The starting design is a nanobody against slr1234, an uncharacterized HIT-like protein from Synechocystis sp. Every structure and outcome here is computed rather than measured.

Target sequence: MAEDTIFSKIIRREIPAAIVYEDDLCLAFKDVNPQAPVHVLLIPKKPLPQLSAATPEDHALLGHLLLKAKEVAADLGIGDQFRLVINNGAEVGQTVFHLHLHILGGRPFSWPPG

Starting design: ELQLVESGGGLVQAGGSLTVSCAASGFIGNINYIGWSRQAPGKERELVAMIILDTFIFYADTVEGRFTISRDNAKNTLYLQMNSLKPEDTAMYYCVAEALIKRGGKGRNEEYWGQGTQVTVSG

The two are predicted to dock like this:
Amino acid sequence: MAEDTIFSKIIRREIPAAIVYEDDLCLAFKDVNPQAPVHVLLIPKKPLPQLSAATPEDHALLGHLLLKAKEVAADLGIGDQFRLVINNGAEVGQTVFHLHLHILGGRPFSWPPG
Amino acid sequence: ELQLVESGGGLVQAGGSLTVSCAASGFIGNINYIGWSRQAPGKERELVAMIILDTFIFYADTVEGRFTISRDNAKNTLYLQMNSLKPEDTAMYYCVAEALIKRGGKGRNEEYWGQGTQVTVSG
Repeated sequence: MAEDTIFSKIIRREIPAAIVYEDDLCLAFKDVNPQAPVHVLLIPKKPLPQLSAATPEDHALLGHLLLKAKEVAADLGIGDQFRLVINNGAEVGQTVFHLHLHILGGRPFSWPPG
Repeated sequence: ELQLVESGGGLVQAGGSLTVSCAASGFIGNINYIGWSRQAPGKERELVAMIILDTFIFYADTVEGRFTISRDNAKNTLYLQMNSLKPEDTAMYYCVAEALIKRGGKGRNEEYWGQGTQVTVSG
């Protein structure tokens, strides 16, 4: 059985989310615990658990996600200044094992990132 | 391993109130959601109420306004206060949670279920 996560339930509309974009391949919705004035999660509908589990067959999907992240950022008013974060693995902050890109913006960010 | 044990079910008259509890024990690390699902005889399981990422609370349309979910982190206990009960609320009520499990440096999400507590609404 494919692993069922909270993001699976959001895709199926079994629990609500503040959806800001959807197409056949992906869904974007607001993070309920925002770390920036704009904090959106962009996820594939395919239940790919993390980036490191991707295969070459995911090339078009991953490219699509990056391009949509740009479009979502622009639609949210942060198109010129945003940060994308992918946490791959529990030791670096991944808590839901369904690939998600954090789209962050609306304030200055510091370097280093961690 | 996360263990969930429900209690507080019973027989109550329509219009009455009942609180069910869920004690969580074992590994209580990252929990992505915790809540209540119910199953009436001959029916599919239905999500009733859920606390998501410690902040967002979801209620099914059939119980909104009548049921309240809460938890006491000091006691690792989840509660469902059920008011204005109807015969249609008769079901086995299950505590359910999704936890992050780390094993050998790898992480995954697993969903845990309790054994359930019966709520019967008469009248």

Numbering runs sequentially along each chain, not by an antibody scheme. The binder's Tyr33 in CDR1 and Ile52 and Phe58 in CDR2 cover a patch formed by target Ile6, Lys9, Ile15 and Pro16. In CDR3, Leu100 lies against target Ala90 and Phe97, while Asn109 hydrogen-bonds to the backbone of target Thr95 and Phe97. Below, residues belong to the binder unless marked as the target's.

Problem: What do L53D and R108Y do to the starting design?

Solution: The pair ranks far lower. Leu53 originally rests on target Val32 and Arg108 grazes target Phe97, but the variant cannot be placed reliably. A carboxylate beside the nonpolar valine may be costly, though neither substitution is tested alone.

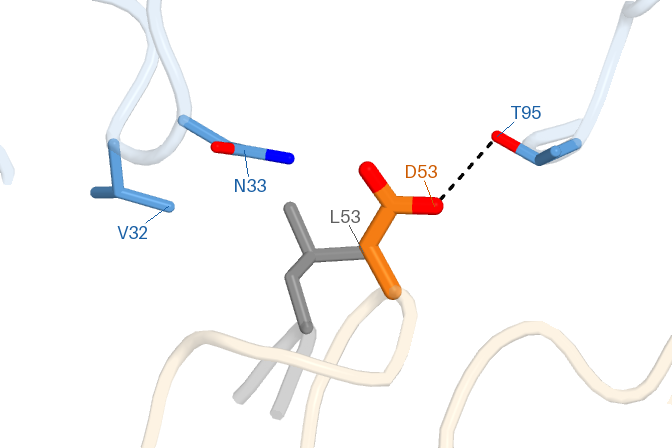
L53D is shown near target Val32, Asn33 and Thr95, with the old side chain gray, the new one orange and target residues blue. Dashes in these pictures mark polar contacts in a single prediction; the text counts only contacts that most of the models share.

Problem: How does Y33I fare?

Solution: It scores below the starting design. Tyr33 lies against Ile6 and Lys9 on a target helix, and the shorter, branched isoleucine probably cannot cover both. The new pose is too uncertain to confirm this.

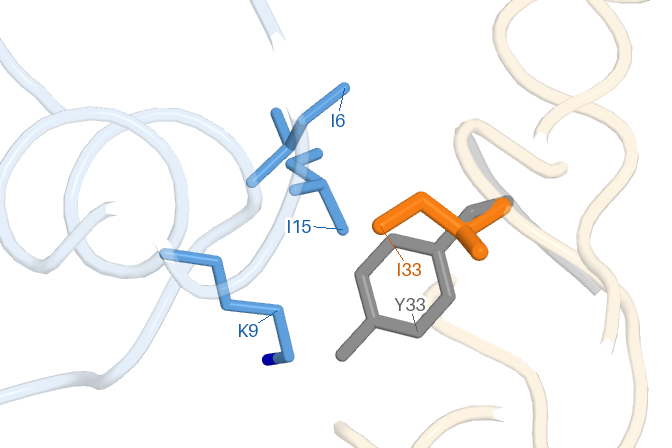
Y33I is shown with target Ile6, Lys9 and Ile15.

Problem: What follows from N32I with F56M?

Solution: The design ranks higher and becomes the current lead. Asn32's hydrogen bond to the backbone of target Thr95 gives way to Ile32 packing against target Ile6 and Thr95. Met56 only brushes target Pro16, where Phe56 sits firmly. Tyr33 also gains a hydrogen bond to target Lys9, which framework Leu47 now touches. Added nonpolar contact at position 32 plausibly helps, but the credit belongs to the pair.

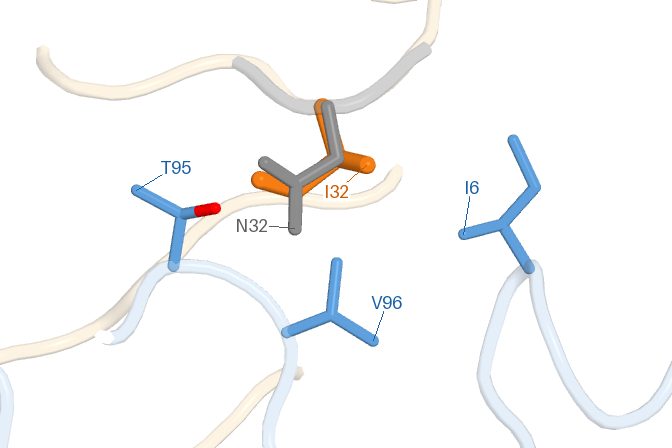
N32I is shown with target Ile6, Thr95 and Val96.

Problem: What if CDR3 takes K102I, R108W and E111Y?

Solution: The ranking hardly moves, so the current lead stays. Ile102 keeps the contact with target Ala90, Trp108 skims target Met1 and Phe97, and Tyr111 gives up the salt bridge to target Lys9. Gains and losses elsewhere may cancel.

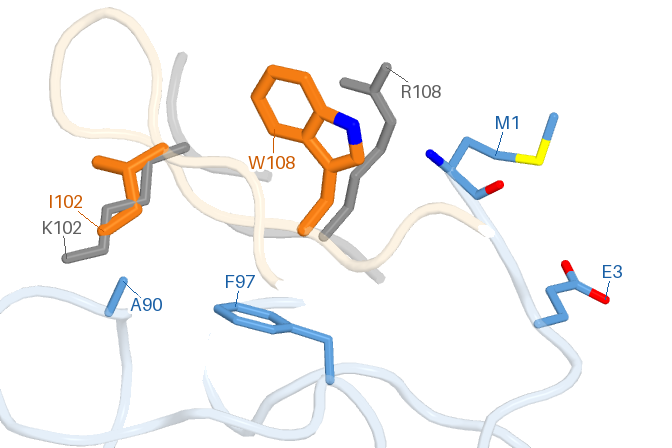
K102I and R108W are shown with target Met1, Glu3, Ala90 and Phe97.

Problem: How do T55L, M56Y and L100S compare with the current lead?

Solution: They score about level and are not kept. Leu55 replaces a hydrogen bond to target Asn33 with packing, and Tyr56 is as peripheral as the methionine. Ser100 loses target Ala90 and Phe97 but hydrogen-bonds to the backbone of target Thr95, which may compensate.

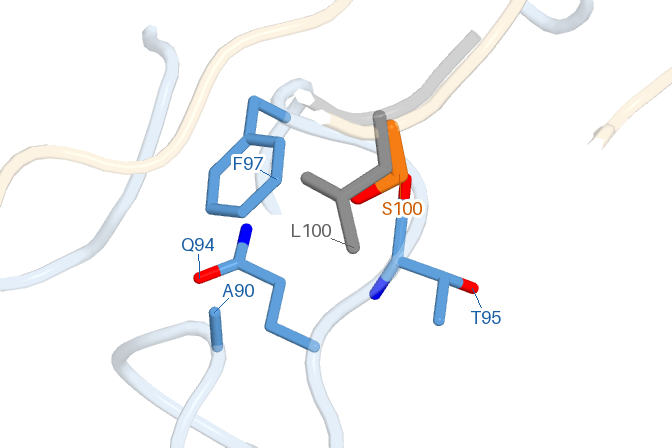
L100S is shown with target Ala90, Gln94, Thr95 and Phe97.

Problem: What is the effect of M50E with L100H?

Solution: The calculation strongly disfavors them and finds no dependable pose. In the current lead, Met50 lightly touches target Lys9 and Ile15, and Leu100 meets target Ala90 and Phe97. Both substitutions bring polar groups to largely nonpolar surfaces, so either could be responsible.

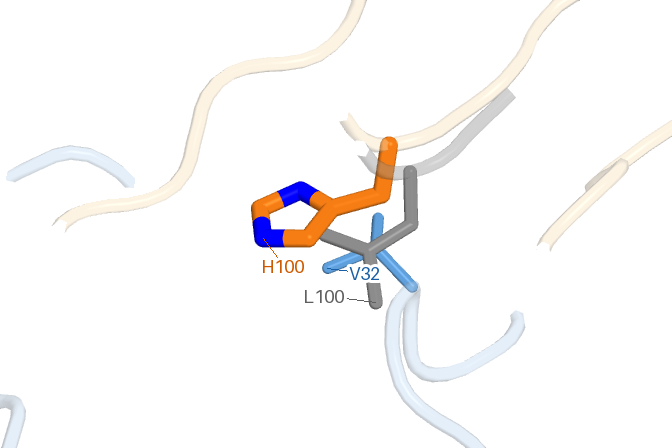
L100H is shown with target Val32, with the old binder laid onto the new pose.

Problem: Where do I52V, E98R and K102M place the design?

Solution: It ranks far lower, with its placement unresolved. Valine shortens a side chain resting on target Ile6, and methionine replaces the lysine beside target Ala90. Arginine reverses the charge of Glu98, which touches target Thr5 and hydrogen-bonds to the backbone of target Ile6. Losing that acceptor is one plausible cause.

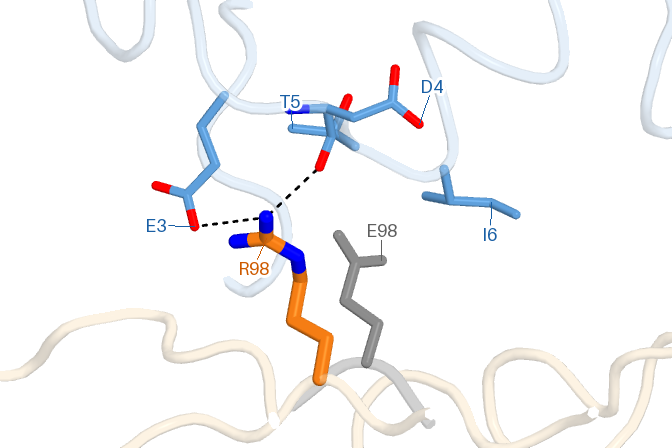
E98R is shown with target Glu3, Asp4, Thr5 and Ile6.

Problem: What happens with L100Q and E111Y?

Solution: The variant is predicted to bind far worse. Gln100 leaves target Ala90 and hydrogen-bonds to the backbone of target Gln94. Tyr111 exchanges the salt bridge for hydrogen bonds to target Asp4, Thr5 and Lys9. These contacts do not readily explain the drop, although new hydrogen bonds may fail to repay the cost of removing polar groups from water.

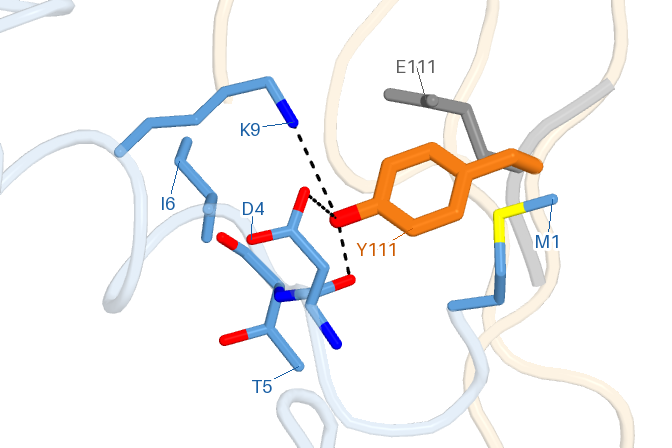
E111Y is shown with target Met1, Asp4, Thr5, Ile6 and Lys9.

Problem: How does the design respond to L53H and E111D?

Solution: Its standing is essentially unchanged, and neither is carried forward. His53 sits closer against target Val32 than the leucine does, and Asp111 preserves the salt bridge to target Lys9. A shorter acid appears sufficient here.

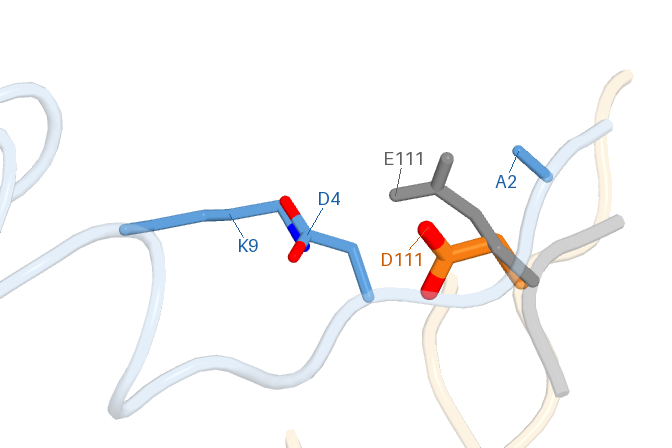
E111D is shown with target Ala2, Asp4 and Lys9.

Problem: What does I32P do in CDR1?

Solution: It is computed to be highly unfavorable. Ile32 packs against target Ile6 and Thr95, whereas the proline variant has no trustworthy pose. Proline offers less reach and restricts the backbone, so it may distort the loop.

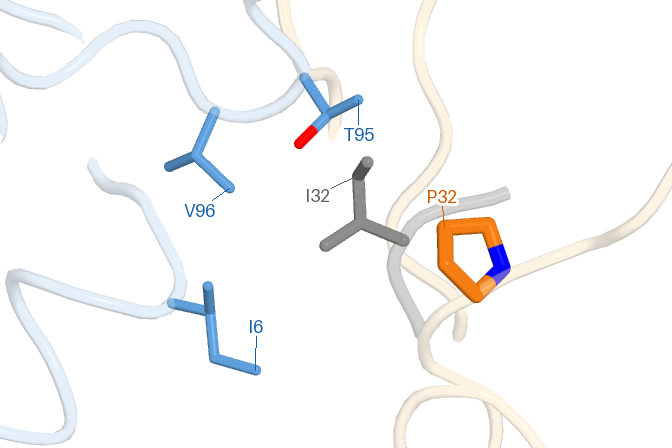
I32P is shown with target Ile6, Thr95 and Val96.

Problem: How does L100H fare alone?

Solution: It scores far below the current lead, without a settled binding mode. Histidine is therefore damaging even without M50E. Its rigid, polar ring probably fits poorly where leucine meets target Ala90 and Phe97.

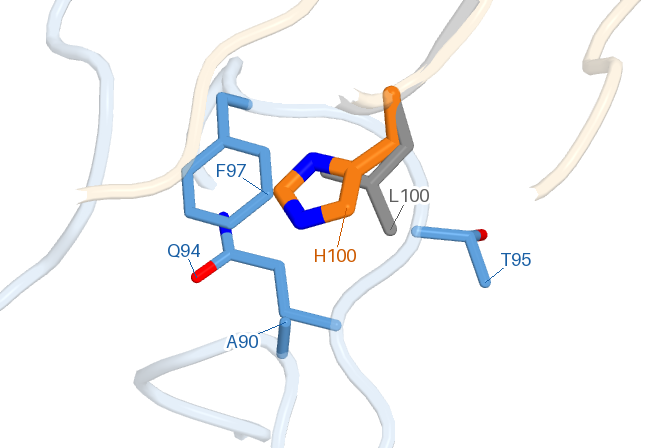
L100H is shown with target Ala90, Gln94, Thr95 and Phe97.

Problem: What comes of T55H in CDR2?

Solution: It ranks about the same and is set aside. Thr55's hydrogen bond to target Asn33 is replaced by a glancing contact with target Val32, suggesting that the bond contributes little.

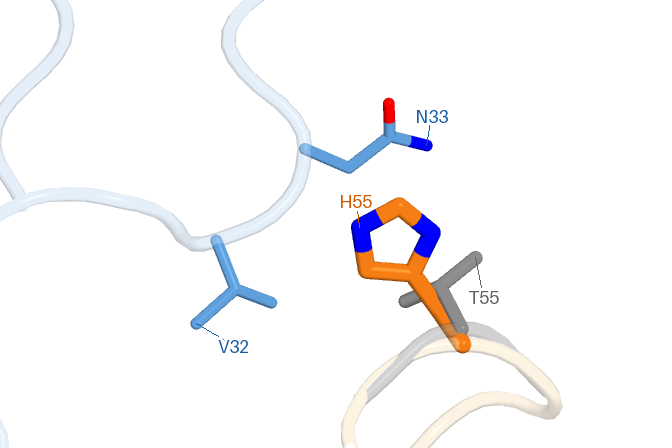
T55H is shown with target Val32 and Asn33.

Problem: What does R108W do by itself?

Solution: It ranks slightly higher and joins the current lead. Tryptophan, like arginine, only grazes target Phe97, so its own contacts do not explain the gain. The effect may be indirect, since Leu53 now settles against target Val32 and Leu100 against target Thr95.

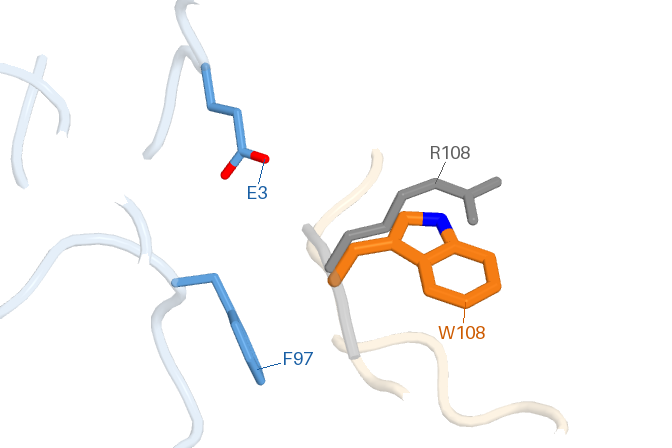
R108W is shown with target Glu3 and Phe97.

Problem: What if T55V, K102V and R103E come together?

Solution: The result is a near tie, and the current lead stands. Val55 adds target Val32 to the existing contact with target Asn33, and Val102 retains target Ala90. Position 103 makes no consistent contact with either charge.

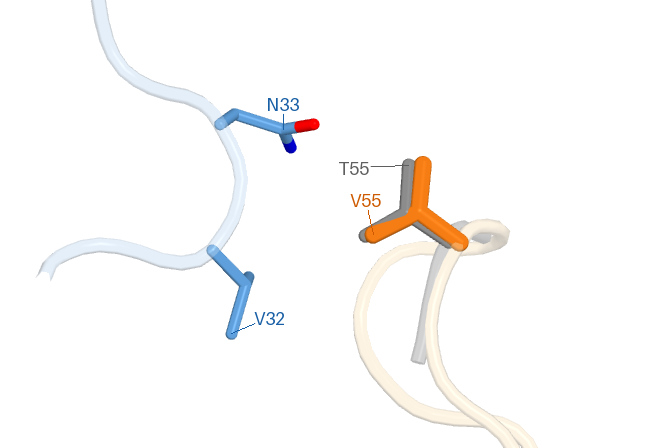
T55V is shown with target Val32 and Asn33.

Problem: How do I32N, M50F and E98V perform?

Solution: They are heavily disfavored by the calculation, which cannot place the binder with confidence. They remove the isoleucine now lying on target Ile6 and Val96, add bulk near target Ile15, and take away the glutamate bonded to the backbone of target Ile6. Their separate costs are unknown.

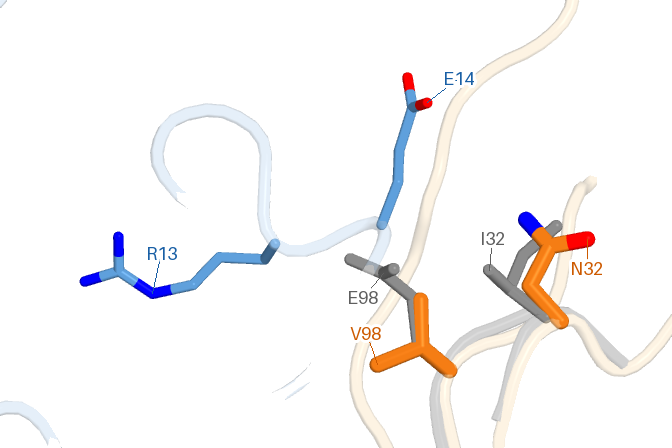
I32N and E98V are shown with target Arg13 and Glu14, with the old binder laid onto the new pose.

Problem: What results from E98T, L100Q and K102E?

Solution: The design scores far below the current lead, and its pose is uncertain. The original side chains reach target Thr5, Ile6, Ala90, Thr95 and Phe97, so CDR3 may lose its hold on both target segments at once.

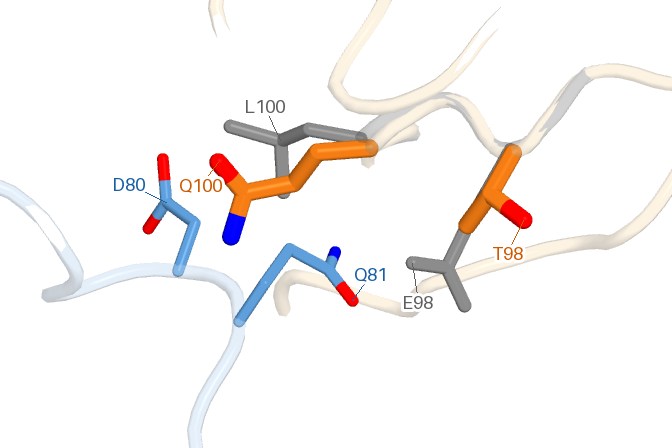
L100Q and E98T are shown with target Asp80 and Gln81, with the old binder laid onto the new pose.

Problem: What is the effect of N30K, T55V and K102V?

Solution: The variant is predicted to bind slightly better and becomes the current lead. Lys30 reaches target Thr95, whereas Asn30 has no stable partner. Val55 spans target Val32 and Asn33, while Val102 loosens the contact with target Ala90. The same valines make no difference alongside R103E, which points to Lys30 without isolating it.

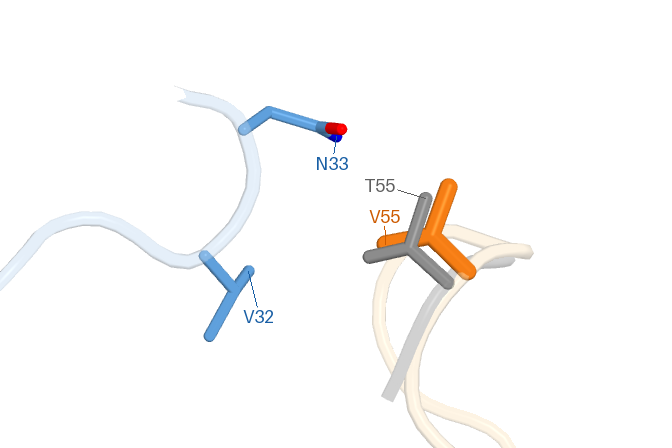
T55V is shown with target Val32 and Asn33.

This last variant is the best overall, carrying N30K, N32I, T55V, F56M, K102V and R108W. It ranks far above the start, and its interface is predicted with moderate confidence.

Final design: ELQLVESGGGLVQAGGSLTVSCAASGFIGKIIYIGWSRQAPGKERELVAMIILDVMIFYADTVEGRFTISRDNAKNTLYLQMNSLKPEDTAMYYCVAEALIVRGGKGWNEEYWGQGTQVTVSG

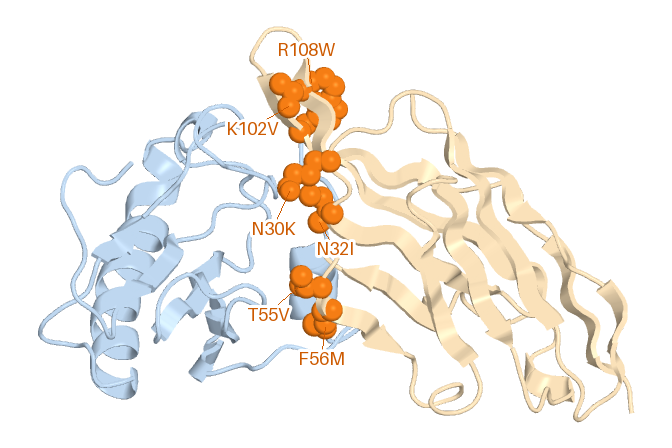
The whole final complex is shown with the target pale blue, the binder pale orange and side chains that differ from the start as orange spheres.

The predictions favor a binder that covers the target's Ile6 and Lys9 helix while holding its Thr95 to Phe97 loop. Nonpolar Ile32 bridges the two, with aromatic Tyr33 on the helix and Leu100 on the loop. Glu98 and Ile52 also meet the helix, and every combination replacing them ranks far lower, though neither is changed alone. Phe58 supplies packing and Asn109 bonds to the target backbone, but neither is varied. An acid at 111 pairs with target Lys9. Tryptophan at 108, and possibly lysine at 30, adds a little, while positions 55, 56 and 102 accept varied side chains.

The predictions argue against proline at 32, isoleucine at 33 and histidine at 100. Less directly, they also disfavor aspartate at 53 and glutamine at 100, where the smaller serine is tolerated in combination.